Student: A glutamate stands out on one strand of this target, a DUF35 domain-containing protein from Alphaproteobacteria, where it faces the CDR3 loop of a nanobody binder.

Target sequence: MNHHMRLKYTLPEGDLMHYFAALHRGDALASECSSCGDVAYPARVLCRICGSESVGWVNLSGKATVVQRVDGRNSSYALVRFTGADTLSTVALINPSSQVSTGQLSMPPADRPGLWLTLDKILKEDAHV

Starting nanobody: EVQLVESGGGLVQPGGSLRLSCAASGFTYSIRRMSWVRQAPGKGLEWIGRIYVYGETEYNPSLQSLVTISRDNSKNTLYLQMNSLRAEDTATYYCARDEISSPLSARYWGQGTTVTVSS

Co-folded model of the target and the binder:
Amino acid sequence: MNHHMRLKYTLPEGDLMHYFAALHRGDALASECSSCGDVAYPARVLCRICGSESVGWVNLSGKATVVQRVDGRNSSYALVRFTGADTLSTVALINPSSQVSTGQLSMPPADRPGLWLTLDKILKEDAHV
Amino acid sequence: EVQLVESGGGLVQPGGSLRLSCAASGFTYSIRRMSWVRQAPGKGLEWIGRIYVYGETEYNPSLQSLVTISRDNSKNTLYLQMNSLRAEDTATYYCARDEISSPLSARYWGQGTTVTVSS
């Protein structure tokens, strides 16, 4: 068997409306190229590797690992890799005071569109309670 | 055209270690997510793990303590390091170009290399 199975069927419409609707809900809807298998987040309607317009949709968990961050006076941003994606993404940070390097895609704050990440809290190393 | 050739299999004693290699050709290796899958005799396929373009890895939780996947993009080679091997790790091991939605239905597979764990 040599074909691509999706956990959730999506109807290809040739635009990014599904991606933006999912983002508004805090869901990480990525594109997966039907021709070569490349997974892009943010989603693309044209494969960045082979140029195919045959892209499907795949739900990622929304978990991400911080590669690099930049902290400004009024905002902090990070370059992150979302689990399941082959691309890197630039995100704004909901909770920049956290020093944890993993996080979860968040619903955008009111009046502030774009990709937002909430960094994880420390849970495990000292479940000392 | 696309070729994946595994090597390094053989007979190993329980508790032993083995490193498998996968030589890739016919595509741009450095931009592809890669995976390992195994099949024990008479059993179904079992996903071992994957490695992303940037070197991050994910593993089957049941195998996580036994395996490490790495890649050398300058040699177009994927590696699987296995430690503390048990008889149940006897299988044919395949490298593949990874498929996120269908990890056991990869489009491109190698022919496999066989590991036998036995005293």

Tutor: That is target Glu32, numbering each chain sequentially rather than by an antibody scheme. Every structure and binding effect here is computed, not measured. Each variant makes swaps in the best binder so far, called the reference.

Student: How do I100H and S102V, both in CDR3, affect affinity?

Tutor: Predicted affinity decreases. Binder Ile100 rests against target Val39, Val58 and Gly84, while binder Ser102 has no lasting contact. The variant cannot be placed reliably. Polar histidine may suit that greasy patch poorly, but the two swaps aren't separated.

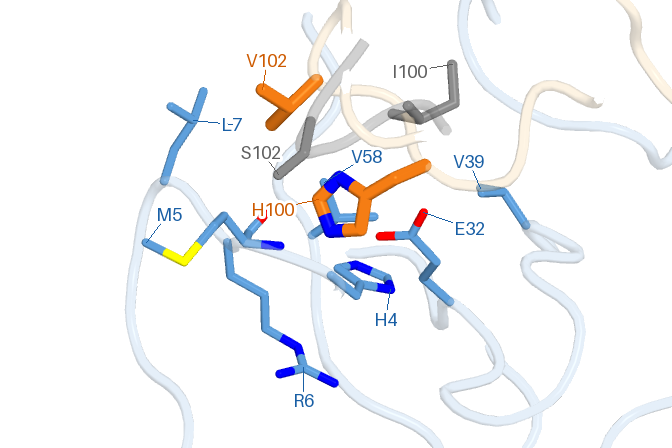
I100H and S102V overlaid on the reference pose near target Glu32, Val39 and Val58, with old side chains gray, new ones orange and target residues blue. Dashes in these pictures mark polar contacts in a single prediction; only those that persist from model to model count as bonds in the text.

Student: Is E99R, also in CDR3, likely to strengthen binding?

Tutor: Yes, that is the prediction. Binder Glu99 holds a negative charge close to target Glu32, whereas arginine forms a salt bridge with it. Turning repulsion into attraction probably explains the gain. This variant becomes the reference.

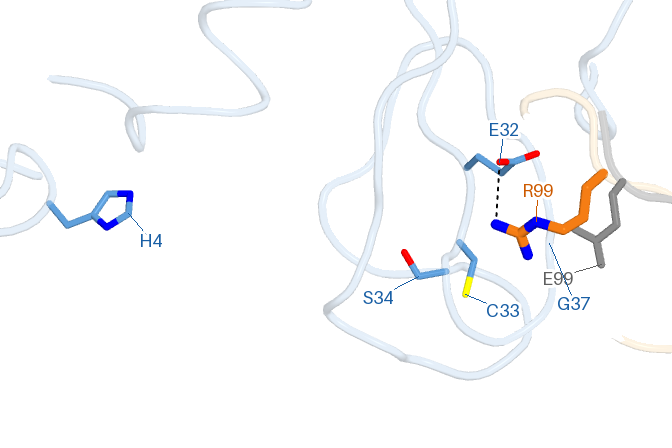
E99R beside target Glu32, Cys33 and Ser34.

Student: Any binding penalty from R32P in CDR1 together with I100L?

Tutor: None; it's a predicted bonus, and both swaps carry forward. Proline gives up binder Arg32's packing and backbone hydrogen bond at target Cys36. Leucine keeps isoleucine's contacts, including a main-chain hydrogen bond to target Glu32.

Elsewhere, binder Tyr29 replaces Ile31 against target Ile49, binder Arg97 meets target Gly37, and binder Arg107 gains a hydrogen bond to target Ser35. That resettling may be the benefit, though neither swap can take sole credit.

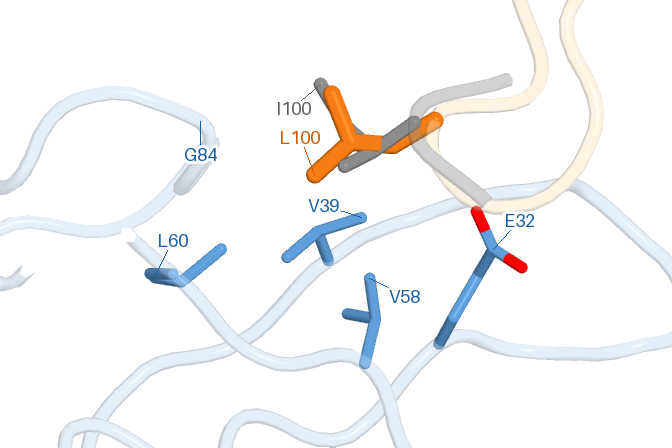
I100L among target Val39, Val58 and Gly84.

Student: What happens to affinity with Y54F in CDR2 and R107D in CDR3?

Tutor: Computed affinity falls sharply. Phenylalanine still lies against target Arg81 and also reaches target Leu88. Aspartate loses arginine's hydrogen bonds to target Ser35 and only grazes that loop. Binder Arg99 also trades its salt bridge for bonds to the backbone of target Cys33 and Ser35. The contacts point toward R107D, without isolating it.

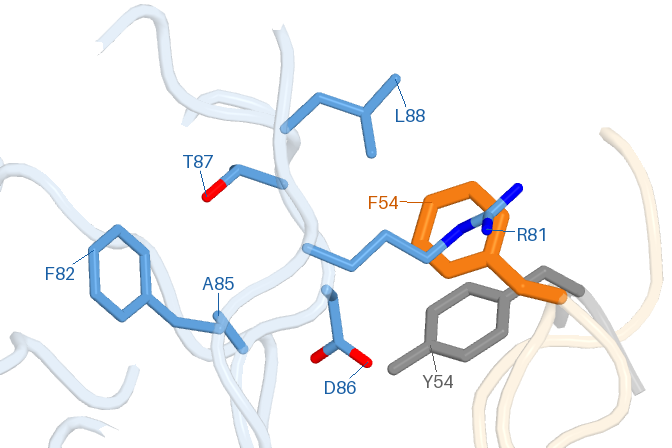
Y54F near target Arg81, Asp86 and Leu88.

Student: Is R33T, in CDR1, likely to tighten binding?

Tutor: No, it is expected to weaken it greatly. Binder Arg33 forms a salt bridge with target Asp86 and a hydrogen bond to the backbone of target Gly37. With threonine, no trustworthy pose emerges. A short, neutral side chain presumably offers neither the reach nor the charge.

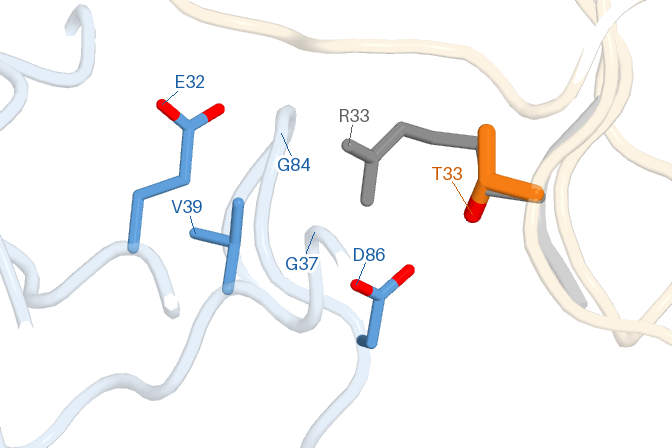
R33T overlaid on the reference pose near target Gly37 and Asp86.

Student: Does R99T carry a binding penalty?

Tutor: Yes, a modelled penalty. Threonine merely brushes target Glu32, so the salt bridge from this position goes. Binder Arg33 picks up that glutamate, while binder Arg107 loses a hydrogen bond to target Ser35. Arginine thus outranks both an acidic and a neutral residue here, suggesting that positive charge itself helps.

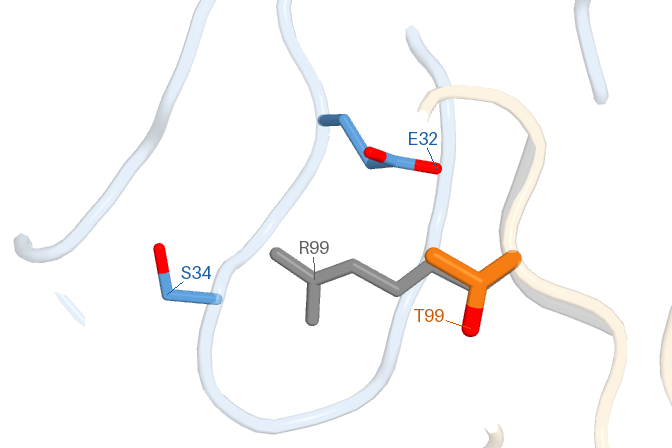
R99T beside target Glu32 and Ser34.

Student: How does S101G, in CDR3, change affinity?

Tutor: Predicted affinity drops steeply. Binder Ser101 hydrogen-bonds to target Glu32 through both backbone and hydroxyl, and glycine keeps only the backbone bond. A new salt bridge from binder Arg33 to that glutamate doesn't compensate. The missing hydroxyl is a likely cause, and glycine may also loosen the loop.

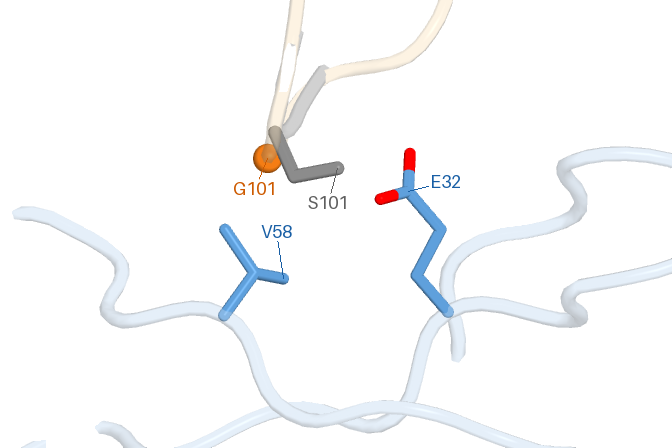
S101G next to target Glu32 and Val58.

Student: Is R97Y, near the start of CDR3, likely to strengthen binding?

Tutor: No, modelled binding is much weaker. Binder Arg97 donates a hydrogen bond to the backbone of target Cys36 and lies against target Gly37. Tyrosine touches that cysteine without the bond, and binder Tyr29 leaves target Ile49. Ring packing seems a poor substitute for the polar link.

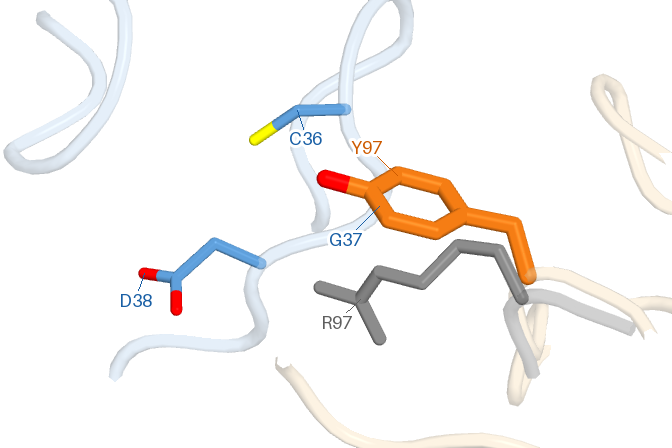
R97Y by target Cys36, Gly37 and Asp38.

Student: Any penalty from Y52G in CDR2, paired with L100I?

Tutor: Yes, a large predicted one. Binder Tyr52 sits against target Gly84 and hydrogen-bonds to its backbone; glycine does neither. Isoleucine keeps leucine's contacts, so losing the tyrosine is the likelier cause. Binder Tyr54 and Glu56 gain contact with target Leu88 and Arg81 respectively, while binder Tyr29 loses target Ile49.

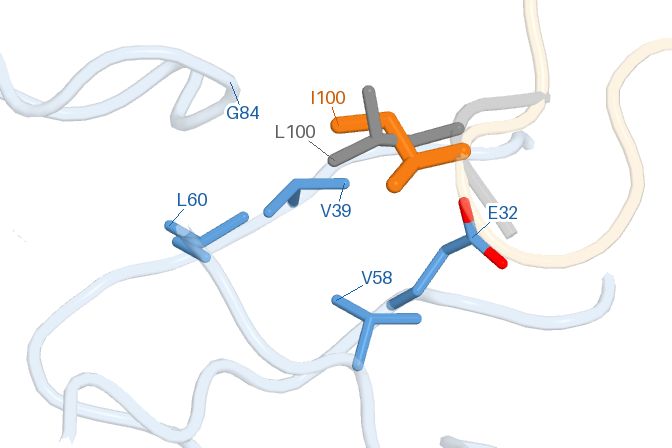
L100I among target Val39, Val58 and Gly84.

Student: What is the combined effect of R97N, S101L and R107T?

Tutor: Computed affinity decreases greatly. Asparagine keeps the bond to target Cys36 but not the packing on target Gly37. Leucine leans on target Val58 and forfeits serine's bonds to target Glu32. Threonine holds only the backbone of target Ser35.

Binder Tyr52 also loses its hydrogen bond, although binder Thr28 and Tyr29 gain contacts along target Arg48 to Cys50. Losing serine plausibly hurts, as in S101G, but the blame can't be divided.

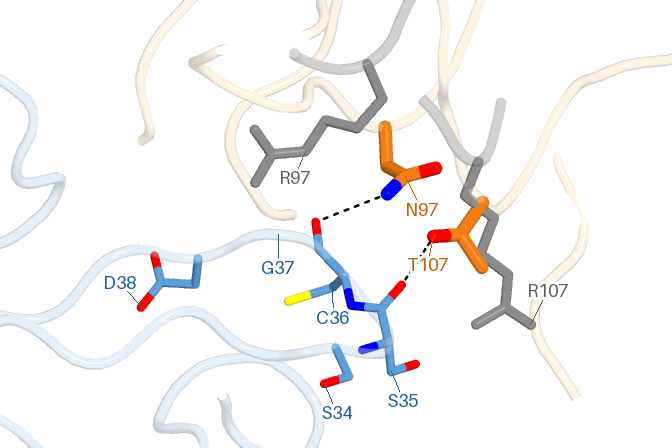
R97N and R107T along target Ser34, Ser35, Cys36 and Gly37.

Student: Are Y54W, E56D and L100I together likely to strengthen binding?

Tutor: Yes, they are predicted to, and all three enter the reference. Tryptophan covers target Arg81 and Asp86, where tyrosine meets only the arginine. Neither acid at binder position 56, in CDR2, has a stable contact, and isoleucine matches leucine's contacts. The broader ring is an appealing explanation, but it isn't tested alone.

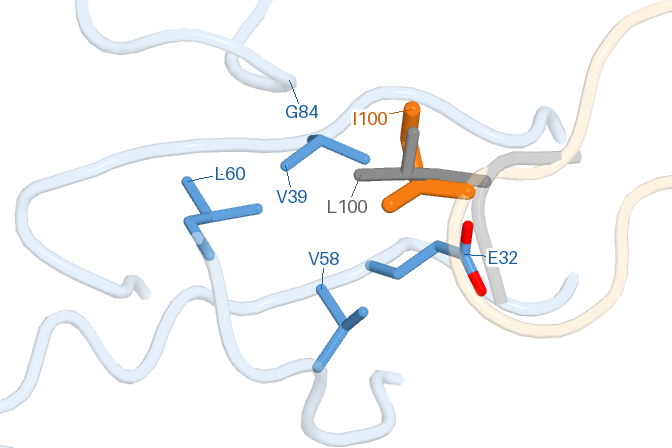
L100I with target Glu32, Val39, Val58 and Gly84.

Student: Is there a binding cost to R97K?

Tutor: Yes, a heavy one in the prediction. Lysine keeps the positive charge but hardly reaches target Cys36 and Gly37, losing both the hydrogen bond and the packing. Charge alone is apparently insufficient here; a donor probably has to sit where the target backbone can accept it.

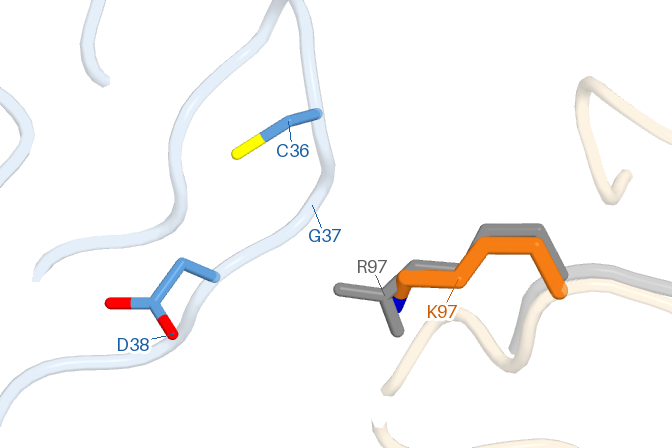
R97K by target Cys36, Gly37 and Asp38.

Student: How does affinity respond to I100E with S101Y?

Tutor: Modelled affinity falls a long way, and no dependable pose remains. Judging from the reference, glutamate would put a charge on the patch formed by target Val39 and Val58, near the acidic target Glu32. Tyrosine may also be too bulky to reproduce serine's bonding. Either could be responsible.

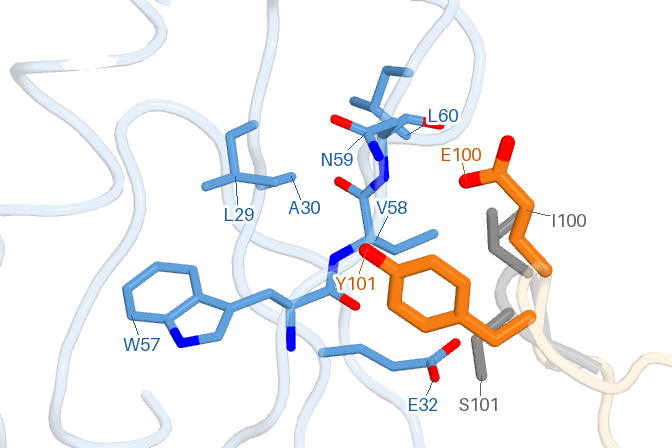
I100E and S101Y overlaid on the reference pose near target Glu32, Val58 and Leu60.

Student: Is Y52F likely to improve binding?

Tutor: No, it is expected to weaken it. Phenylalanine stays against target Gly84 and adds target Ala85, but has no hydroxyl for the backbone hydrogen bond. Binder Ile100 loses touch with target Gly84, and binder Ser101 with target Val58, despite extra packing by binder Arg33 and Trp54. The hydroxyl may help seat the whole interface.

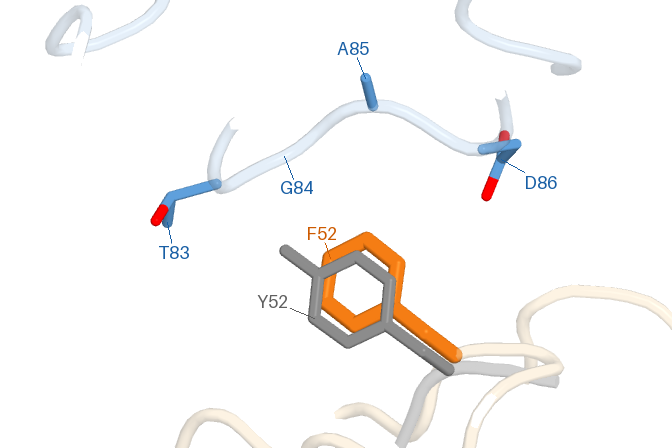
Y52F beside target Thr83, Gly84 and Ala85.

Student: Any penalty from combining R33A, W54E and R97V?

Tutor: Yes, a severe computed penalty, with no reliable placement on the target. Alanine cannot form the salt bridge to target Asp86, and valine's side chain cannot hydrogen-bond to target Cys36. Glutamate replaces a broad ring with a negative charge near that same aspartate. Each could contribute.

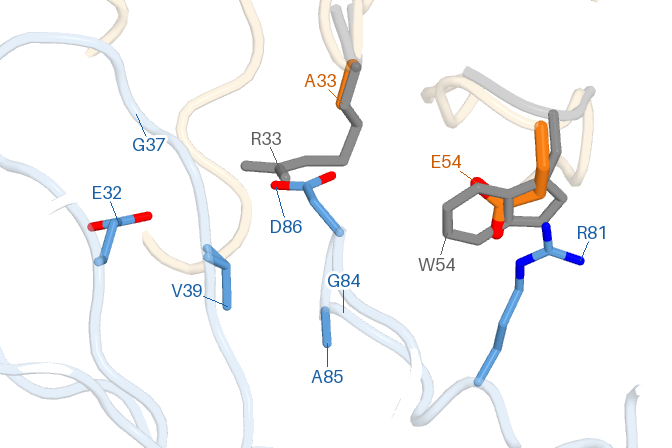
R33A and W54E overlaid on the reference pose near target Gly37, Arg81 and Asp86.

Student: What do R33L and S101Y do to affinity?

Tutor: Predicted affinity decreases sharply, and the pose is too uncertain to read. Leucine lacks the charge and donors that binder Arg33 offers target Asp86 and Gly37. Tyrosine may crowd the space serine occupies by target Glu32 and Val58. This fits the single swaps R33T and S101G, which suggest both positions are sensitive.

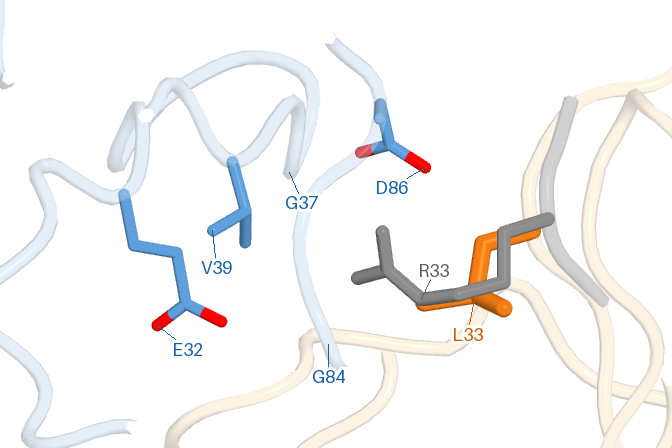
R33L overlaid on the reference pose near target Glu32, Gly37 and Asp86.

Student: Is R97N on its own likely to strengthen binding?

Tutor: No, it is predicted to be about neutral, so the reference keeps arginine. Asparagine loses the packing on target Gly37 but preserves the bond to the backbone of target Cys36. Binder Arg99 adds contacts with target Glu32, Cys33 and Ser34.

Tyrosine and lysine both lose that backbone bond and fare far worse, so it seems to matter more than charge. This also suggests that S101L, R107T or both account for the loss when they accompany R97N.

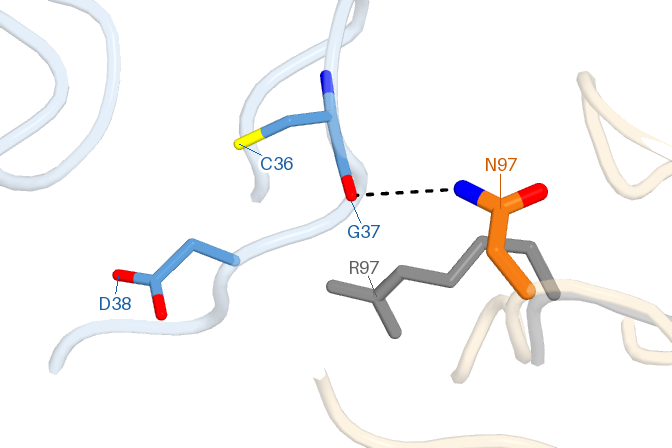
R97N by target Cys36, Gly37 and Asp38.

Student: Any binding penalty from Y52K with I100A?

Tutor: Yes, a large one is expected, and the variant finds no convincing pose. Flexible lysine probably cannot mimic tyrosine's ring and hydroxyl at target Gly84, and alanine may be too small to span target Val39 and Val58. Their separate shares are unknown.

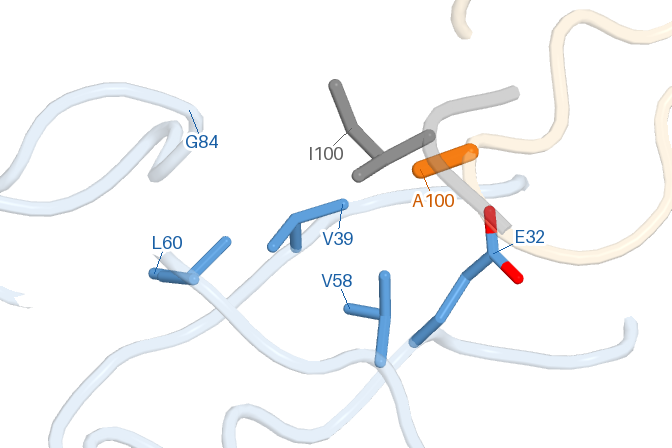
I100A overlaid on the reference pose near target Val39, Val58 and Gly84.

Student: Which design ranks best overall?

Tutor: The one carrying R32P, Y54W, E56D and E99R, with position 100 back at isoleucine. Its predicted binding is far better than the starting nanobody's, and its interface is modelled with confidence.

Its sequence: EVQLVESGGGLVQPGGSLRLSCAASGFTYSIPRMSWVRQAPGKGLEWIGRIYVWGDTEYNPSLQSLVTISRDNSKNTLYLQMNSLRAEDTATYYCARDRISSPLSARYWGQGTTVTVSS

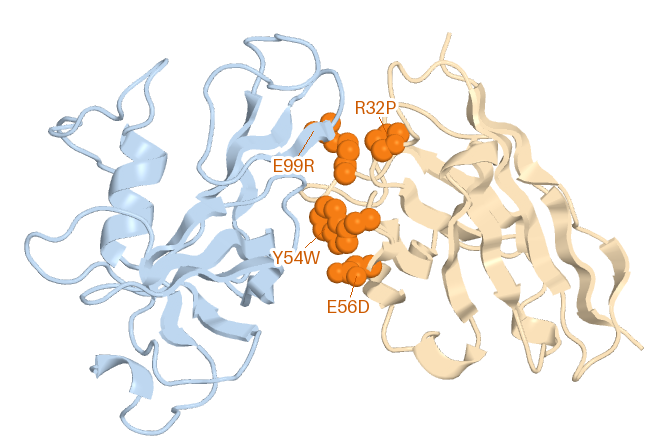
The whole complex, with the target pale blue, the binder pale orange and side chains that differ from the start as orange spheres.

Student: So what does this target want from a binder?

Tutor: The predictions favor a small hydrophobic centre ringed by well-placed polar groups. Isoleucine or leucine at binder position 100 covers target Val39, Val58 and Gly84. On either side, binder Arg99 and Ser101 hold target Glu32 with a positive charge and a small hydroxyl, while binder Arg33 pairs with target Asp86.

They also favor donors for the target's exposed backbone: binder Tyr52 for target Gly84, arginine or asparagine at binder position 97 for target Cys36 and, less certainly, binder Arg107 for target Ser35. A broad aromatic at binder position 54 seems to suit target Arg81, though that rests on combined swaps.

They disfavor an acid facing target Glu32, replacing binder Arg33, and removing the hydroxyl of binder Ser101 or Tyr52. Variants with a polar, charged or tiny residue at binder position 100 also rank lower, always alongside another swap. Even a conservative swap such as R97K is predicted to be costly when it gives up a hydrogen bond to the target's backbone.